# Designing a minibinder for an X8 domain-containing protein

The target is an X8 domain-containing protein from a plant of the 50 kb inversion clade, and the sequence shown may be just one domain of it. The site consists of a short strand near its C-terminus, the loop that follows, and neighbouring parts of the fold.

Target sequence: MAKSTSSLVFLFIFPLLLSCNNLGRNVKFAYGLEAQKSWCVAKPSSSDSTLENNIQYACSILGDCKMIQPGGSCFDPNNLLNHASVVMNQYYAFSGGNGWNCYFAGSGLIAVSDPSYDNCKYA

Starting binder, 75 residues long: DDEEYEEKIIAQIKEILAEYKKQHPNIAEGDREMAVIVRDKNGNRLTYLIEIKKGIYYVFLDENGKKKLVKSFPA

Folding the sequences together gives this model.
Amino acid sequence: MAKSTSSLVFLFIFPLLLSCNNLGRNVKFAYGLEAQKSWCVAKPSSSDSTLENNIQYACSILGDCKMIQPGGSCFDPNNLLNHASVVMNQYYAFSGGNGWNCYFAGSGLIAVSDPSYDNCKYA
Amino acid sequence: DDEEYEEKIIAQIKEILAEYKKQHPNIAEGDREMAVIVRDKNGNRLTYLIEIKKGIYYVFLDENGKKKLVKSFPA
């Protein structure tokens, strides 16, 4: 049985009832089970061409990447490593967060702490 | 002063890795890489690259694309 409105999951049933927007979030309830969240970022050693390819691929699958364009919450700092990391992670989360979703031809690196900053929130 | 703060950061990294290992108990059985992001004393993000090789964590600080080995310890 899920506890609290926020709560959570089930079995983990998502409470699609009223708190359904928790589908992409972990259950954090009394059952003592909580999936470890991880993120995908670009390796700092990645070449510019690799980072550009990763951005193009991830954005084509996601449909848009306005967050890394001027005026977007993740545009600054304006560099390829930052932009690629943001969209690679968006793709990773969109695809289910499995390790192979962070491969990117060997340029992806799993982060085990939250890389978000300022108004740029990693999915 | 800076040495004392670096030891606090390494302790944070060890705690993060220990928690991650609870969810991934076989993490040390293969070679792999991961990142740990922490905050310095001024609140700035620091990215540490963690390499696991033959059951040992190798902790590197990434500074402008160059990595510097900071610490290693058994996984």

Every structure and binding effect here is computed, and however believable, none has been measured. Each variant is made from the best design so far, the incumbent, and compared with it.

## The first strand and the helix

Would arginine in place of the binder's Glu33 strengthen its grip on the target? No, the predicted grip weakens, and the incumbent stays. Glu33 forms a salt bridge with target Lys43 and rests against target Leu109, whereas arginine keeps no lasting contact. Binder Arg39 picks up a contact with target Tyr117, but that apparently cannot offset trading an attraction for two like charges.

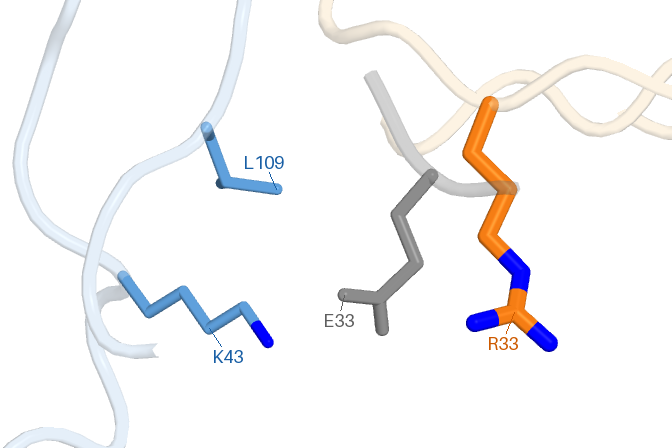
Arginine in place of binder Glu33, near target Lys43 and Leu109, with the old side chain gray, the new one orange and target residues blue. Each close-up shows one of several predicted models, with close polar atoms joined by dashes; a bond that most other predictions lack is treated as absent in the text.

What is the expected affinity change with proline in place of Glu19, in the binder's helix? None to speak of, so Glu19 remains. Both residues only graze target Gln36. Proline lacks the backbone NH that a helix normally uses for hydrogen bonding, yet no penalty is evident here.

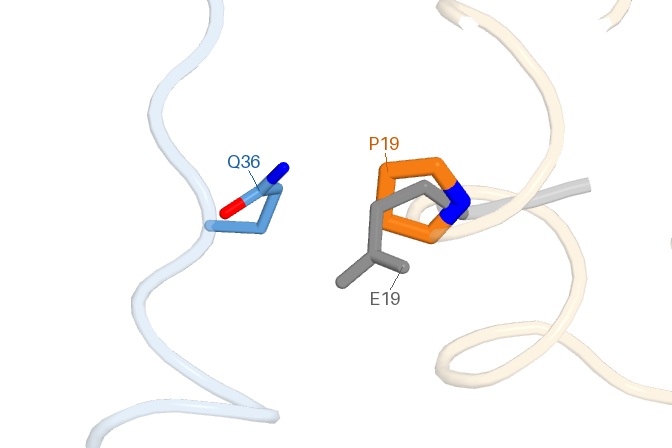
Proline in place of binder Glu19, with target Gln36.

Does binding rise with leucine in place of Gln23, further along the helix? No, computed binding stays about flat, and leucine is not kept. Gln23 lies against target Gln36, and leucine retains that contact while also reaching target Glu34. A nonpolar side chain probably gains little from such polar neighbours.

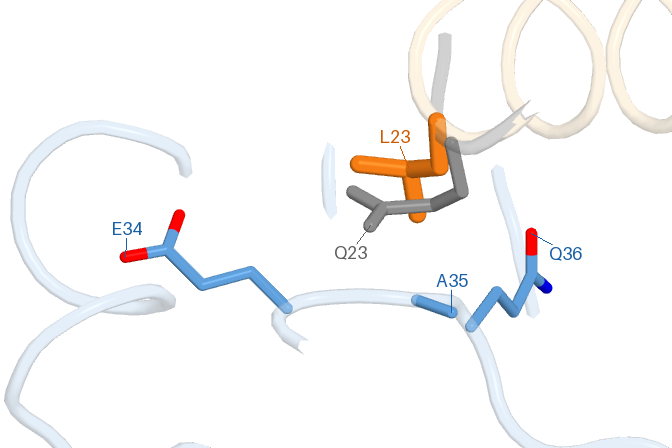
Leucine in place of binder Gln23, with the old binder overlaid on the new pose, beside target Glu34, Ala35 and Gln36.

Does lysine in place of Arg39, on the binder's first strand, tend to improve or spoil binding? It improves predicted binding, and this variant becomes the incumbent. Arginine donates a hydrogen bond to the backbone of target Ser116, while lysine keeps the positive charge but merely brushes target Ser116 and Tyr117. The contacts do not explain the gain.

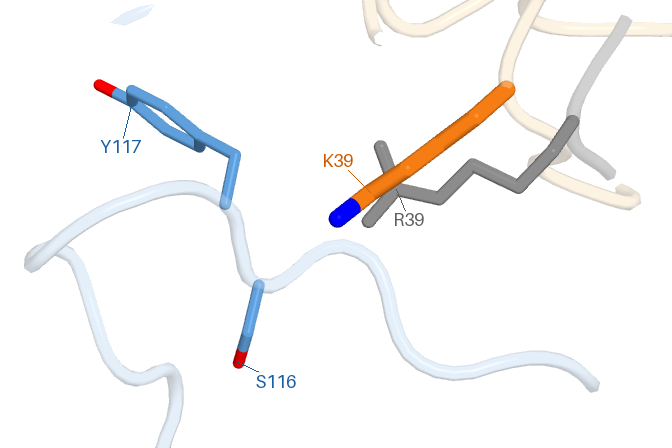
Lysine in place of binder Arg39, near target Ser116 and Tyr117.

Would glycine in place of Val36, on the same strand, tighten the binder's hold? No, the modelled hold weakens greatly, and valine stays. Valine only skims target Val112 and Ser113, and glycine skims just Ser113. So small a contact change suggests a structural cause: branched valine favors a strand, while flexible glycine may loosen the segment that pairs with the target.

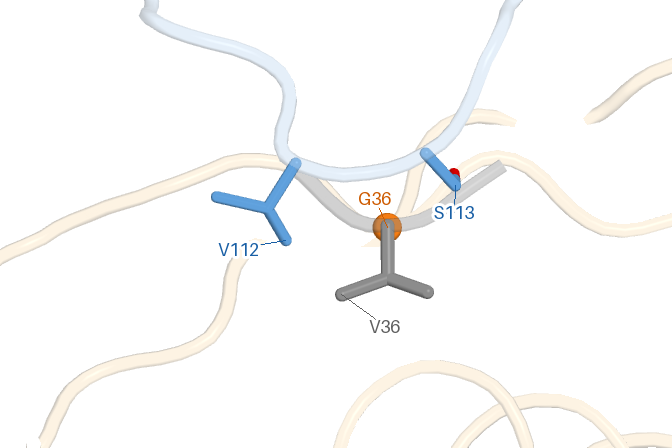
Glycine in place of binder Val36, with target Val112 and Ser113.

What affinity change is expected from arginine in place of the helix residue Gln23? Essentially none, and the incumbent stands. Arginine lies against target Gln36, as glutamine does, and adds target Ala35. It forms no salt bridge, so its charge seems to have little to offer here.

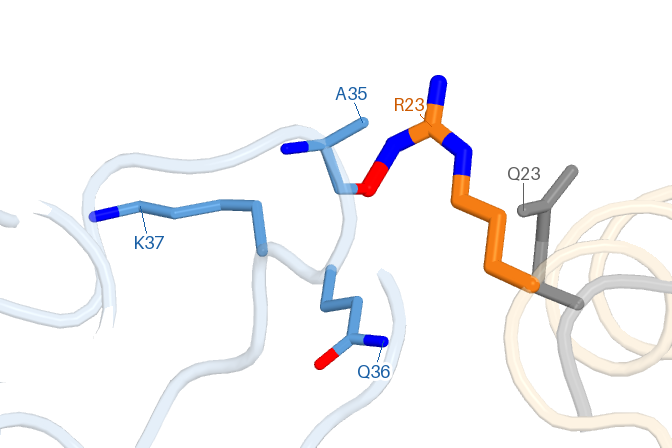
Arginine in place of binder Gln23, near target Ala35, Gln36 and Lys37.

## Across the binder's sheet

Does binding rise when the binder has valine in place of Ile37, phenylalanine in place of Leu49 and serine in place of Gly65? No, predicted binding falls sharply, and all three are dropped. On the first strand, valine preserves isoleucine's backbone hydrogen bond to target Ser113 and its packing against target Pro115. On the second, phenylalanine keeps leucine's contact with target Leu109 and adds Pro44, while binder Arg45 gains packing against target Pro115.

In a loop, serine loses glycine's faint contact with target Pro44 and Ser45. These shifts do not account for so large a fall, and no single replacement can be blamed.

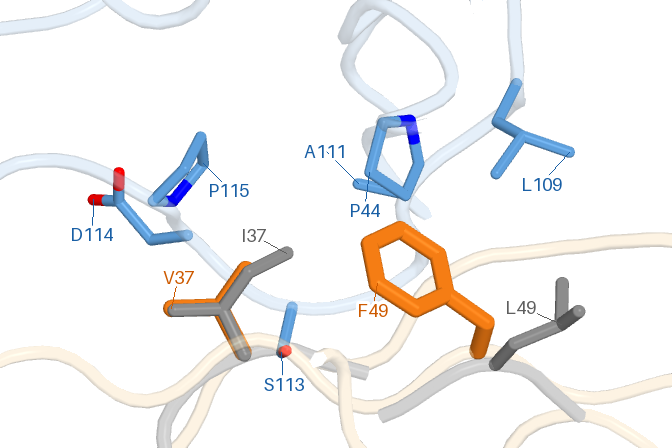
Valine in place of binder Ile37 and phenylalanine in place of binder Leu49, with target Pro44, Leu109, Ala111 and Ser113 through Pro115.

Does threonine in place of the binder's Ile37, on its own, help or harm binding? It does great harm in the prediction, so isoleucine stays. The backbone hydrogen bond to target Ser113 and the contact with target Pro115 both survive. The likely difference is the quality of the packing, since threonine is shorter and more polar, and covers a proline ring less well. The valine variant fits this reading without proving it.

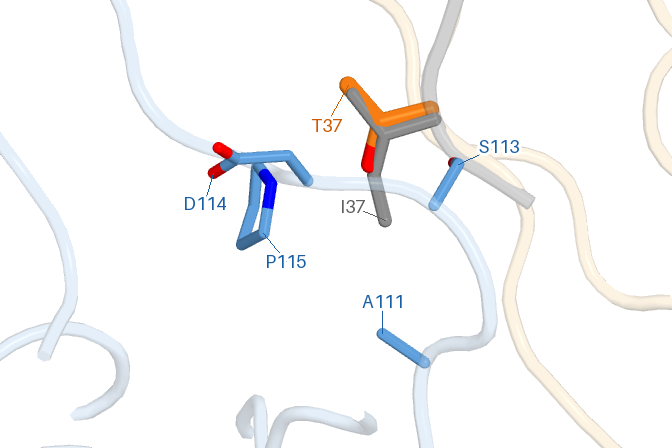
Threonine in place of binder Ile37, with target Ala111, Ser113, Asp114 and Pro115.

Would tyrosine in place of Ala35, in the middle of the first strand, strengthen the binder's grip? No, the expected grip is far weaker, and the variant is discarded. Ala35 nestles against target Leu109 and Ala111 while its backbone hydrogen-bonds to the backbones of target Ile110 and Val112. With tyrosine, the complex cannot be modelled with confidence. A space suited to a methyl group probably cannot take an aromatic ring without prising the strands apart.

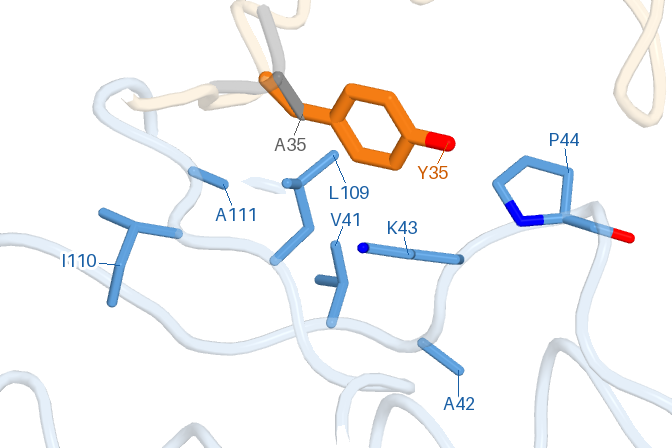
Tyrosine in place of binder Ala35, with target Val41 through Pro44 and Leu109 through Ala111.

What is the expected affinity change with glutamine in place of the binder's Ala35? A large decrease, so alanine remains. Glutamine keeps alanine's packing partners and backbone hydrogen bonds. Nearby, binder Val36 settles against target Val112, and binder Glu33 loses touch with target Leu109. The strands still pair, but a longer, polar side chain presumably sits poorly in this tight, nonpolar space.

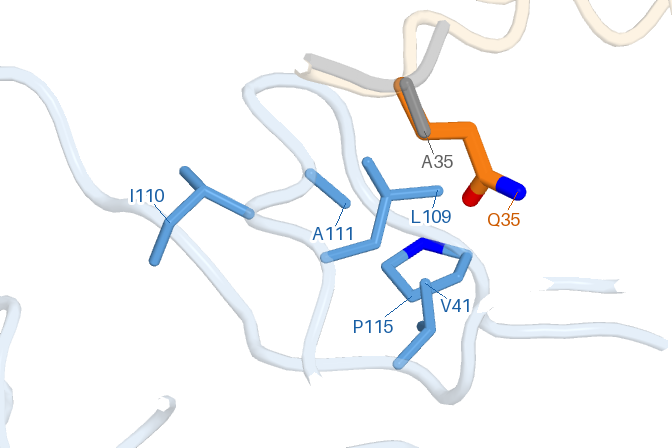
Glutamine in place of binder Ala35, with target Val41, Leu109, Ile110, Ala111 and Pro115.

Does binding rise with tyrosine in place of Arg45, on the binder's second strand? No, computed binding drops steeply, and arginine stays. In the incumbent, Arg45 hydrogen-bonds to target Asn82 and lies against target Tyr117. Tyrosine keeps the contact with that ring but loses the hydrogen bond. Arginine's reach and its positively charged, hydrogen-donating tip probably matter beyond simple bulk.

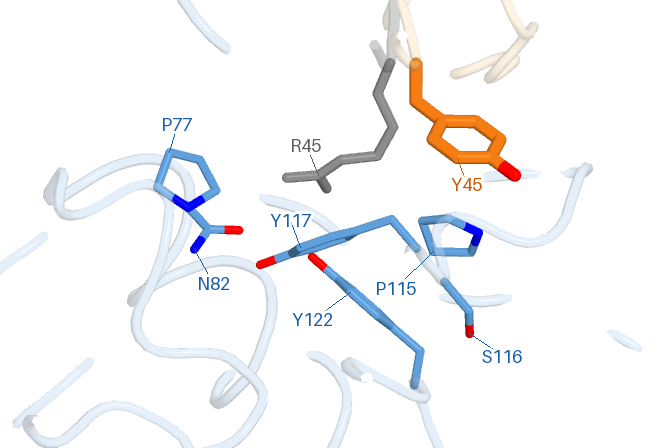
Tyrosine in place of binder Arg45, with target Pro77, Asn82, Pro115, Ser116, Tyr117 and Tyr122.

Does leucine in place of Met34, on the binder's first strand, tend to improve or spoil binding? It improves predicted binding greatly, giving a new incumbent. Methionine packs against target Val112, while leucine packs against both Val112 and Ile110. Binder Leu49 also shifts its contact from target Leu109 to Pro44. Branched and less flexible than methionine, leucine plausibly fits this hydrophobic patch more snugly and gives up less freedom on binding.

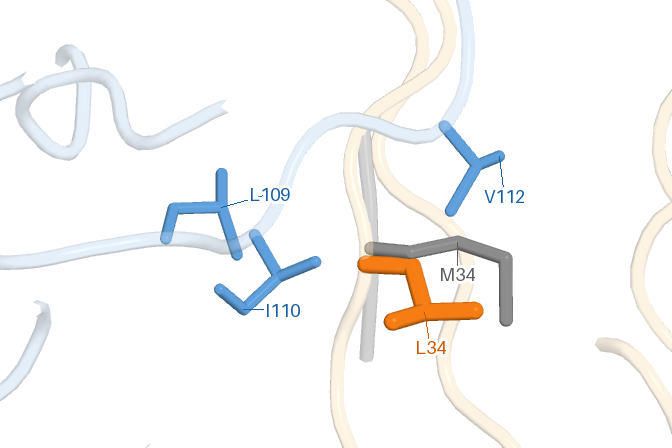
Leucine in place of binder Met34, with target Leu109, Ile110 and Val112.

Would the binder grip better with serine in place of Ala35, glutamate in place of Lys39 and arginine in place of Thr47? No, the predicted grip is much weaker, and none is kept. In the incumbent, Ala35 anchors the strand pairing, while Lys39 only brushes target Ser116 and Thr47, on the second strand, only brushes target Pro44. The variant yields no reliable arrangement of the complex. Added polarity at binder position 35, reversed charge at 39 and extra bulk at 47 could each contribute, but their effects cannot be separated.

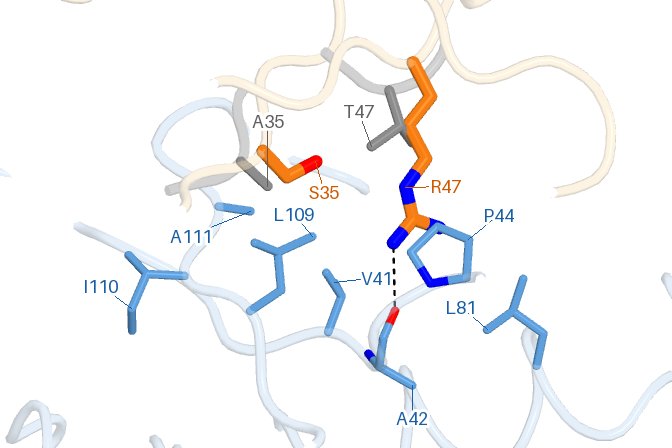
Serine in place of binder Ala35 and arginine in place of binder Thr47, with target Val41, Ala42, Pro44, Leu81 and Leu109 through Ala111.

## The loops, helix and strands around the site

What affinity change is expected when the binder has serine in place of Asp1, leucine in place of Ile27 and aspartate in place of Glu29? An increase, and all three pass into the new incumbent. These loop positions make no lasting contact with the target before or after, so contacts offer no explanation. A change in loop shape or the removal of a negative charge might help indirectly, but no one replacement can be credited.

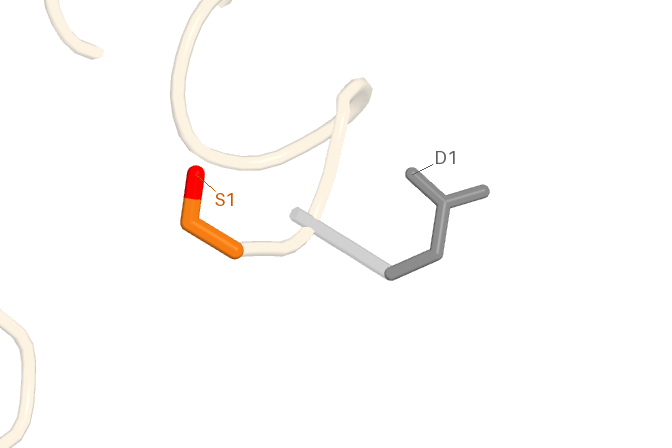
Serine in place of binder Asp1, with the old binder overlaid on the new pose and no target residue close enough to draw.

Does binding rise with phenylalanine in place of Tyr57, on the binder's third strand? No, modelled binding stays roughly level, and tyrosine remains. Neither ring touches the target consistently, so the hydroxyl seems dispensable for binding. Binder Glu33 loses its packing against target Leu109 at no evident cost.

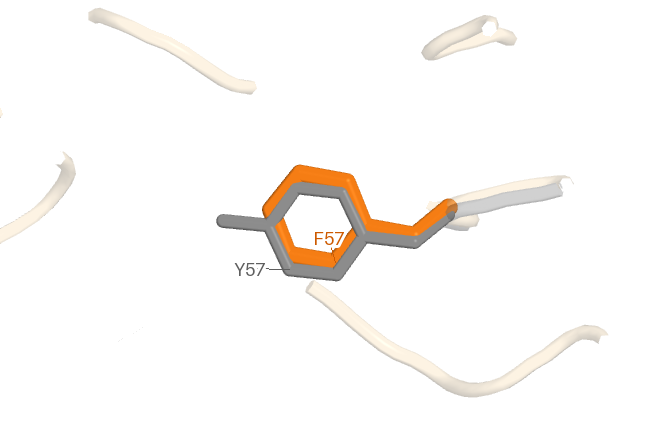
Phenylalanine in place of binder Tyr57, with no target residue close enough to draw.

Does the binder fare better or worse with isoleucine in place of Leu17, tyrosine in place of Ala35 and valine in place of Arg45? Its predicted binding is far worse, and the incumbent holds. Leu17, in the helix, only grazes target Val112, but Ala35 supports the strand pairing, and Arg45 hydrogen-bonds to target Asn82 and the Pro115 backbone while lying against Tyr117.

No trustworthy model of this complex emerges. Tyrosine at binder position 35 had that effect alone in an earlier incumbent, so it may be sufficient here. Valine cannot make arginine's side-chain hydrogen bonds, but its share of the loss is unknown, as is isoleucine's.

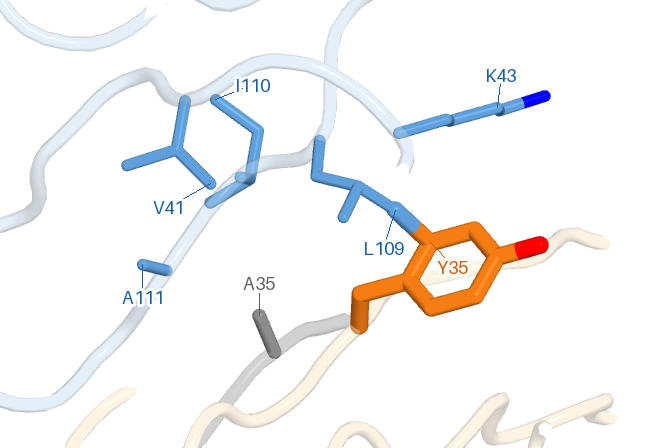
Tyrosine in place of binder Ala35, with target Val41, Lys43, Leu109, Ile110 and Ala111.

Would glutamate in place of Gln12, in the binder's helix, strengthen the grip? No, predicted binding stays about where it was, and glutamine is retained. Neither residue has a lasting contact with the target, so the added negative charge presumably has nothing there to act on.

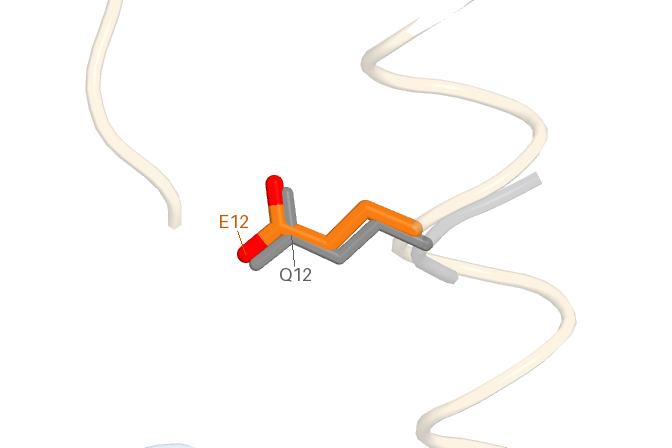
Glutamate in place of binder Gln12, with no target residue close enough to draw.

What is the expected affinity change with alanine in place of the binder's Gln23? None of note, so the incumbent stays. Even alanine reaches target Gln36. With leucine and arginine also making little difference, this helix position appears to touch the target without depending on a particular side chain.

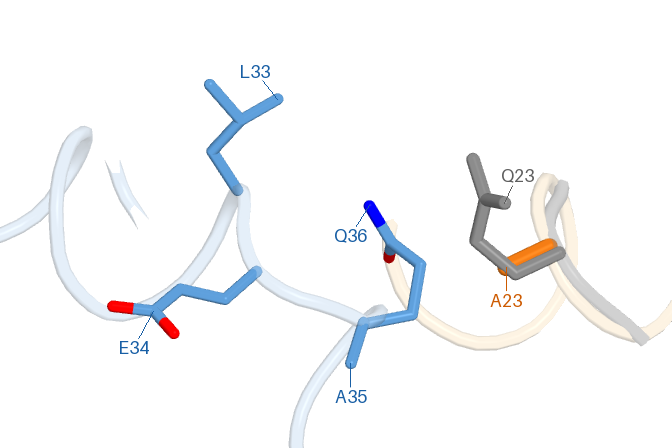
Alanine in place of binder Gln23, with target Leu33, Glu34, Ala35 and Gln36.

## What the target wants from a binder

The best design carries Ser1, Leu27, Asp29, Leu34 and Lys39. It is predicted to bind far better than the starting design, and its interface is modelled with confidence.

Its sequence is: SDEEYEEKIIAQIKEILAEYKKQHPNLADGDRELAVIVKDKNGNRLTYLIEIKKGIYYVFLDENGKKKLVKSFPA

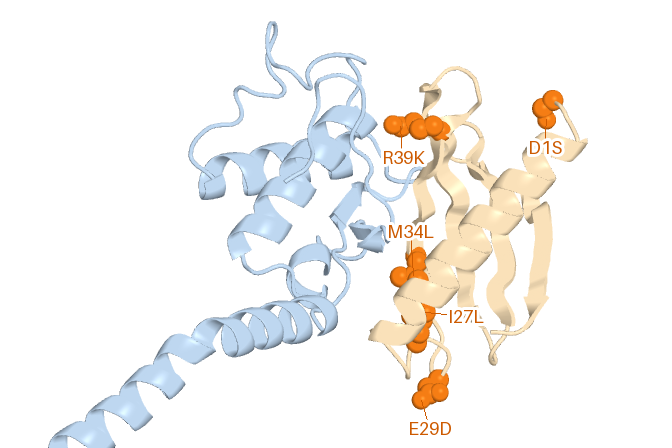
The whole final complex, with the target pale blue, the binder pale orange and side chains that differ from the start as orange spheres.

The predictions favor a binder strand paired with target Ile110 through Ser113. Along it, they favor acidic Glu33 opposite target Lys43, hydrophobic Leu34 against target Ile110 and Val112, and tiny Ala35 against target Leu109 and Ala111. Binder Val36 probably keeps this strand in shape, and binder Ile37 covers target Pro115. Lysine is preferred to arginine at binder position 39, for reasons the contacts leave open.

On the second strand, the predictions favor Arg45, whose long side chain reaches target Asn82, Pro115 and Tyr117. Binder Ile16 and Tyr20 against target Val112, and binder Leu49 and Asp62 against target Pro44, complete the interface, though none is varied alone. Binder positions 12, 19, 23 and 57 tolerate the replacements tried.

In the binder, the predictions argue against a positive charge at position 33, a bulky or long polar side chain at 35, glycine at 36, a smaller polar residue at 37, and giving up the arginine at 45.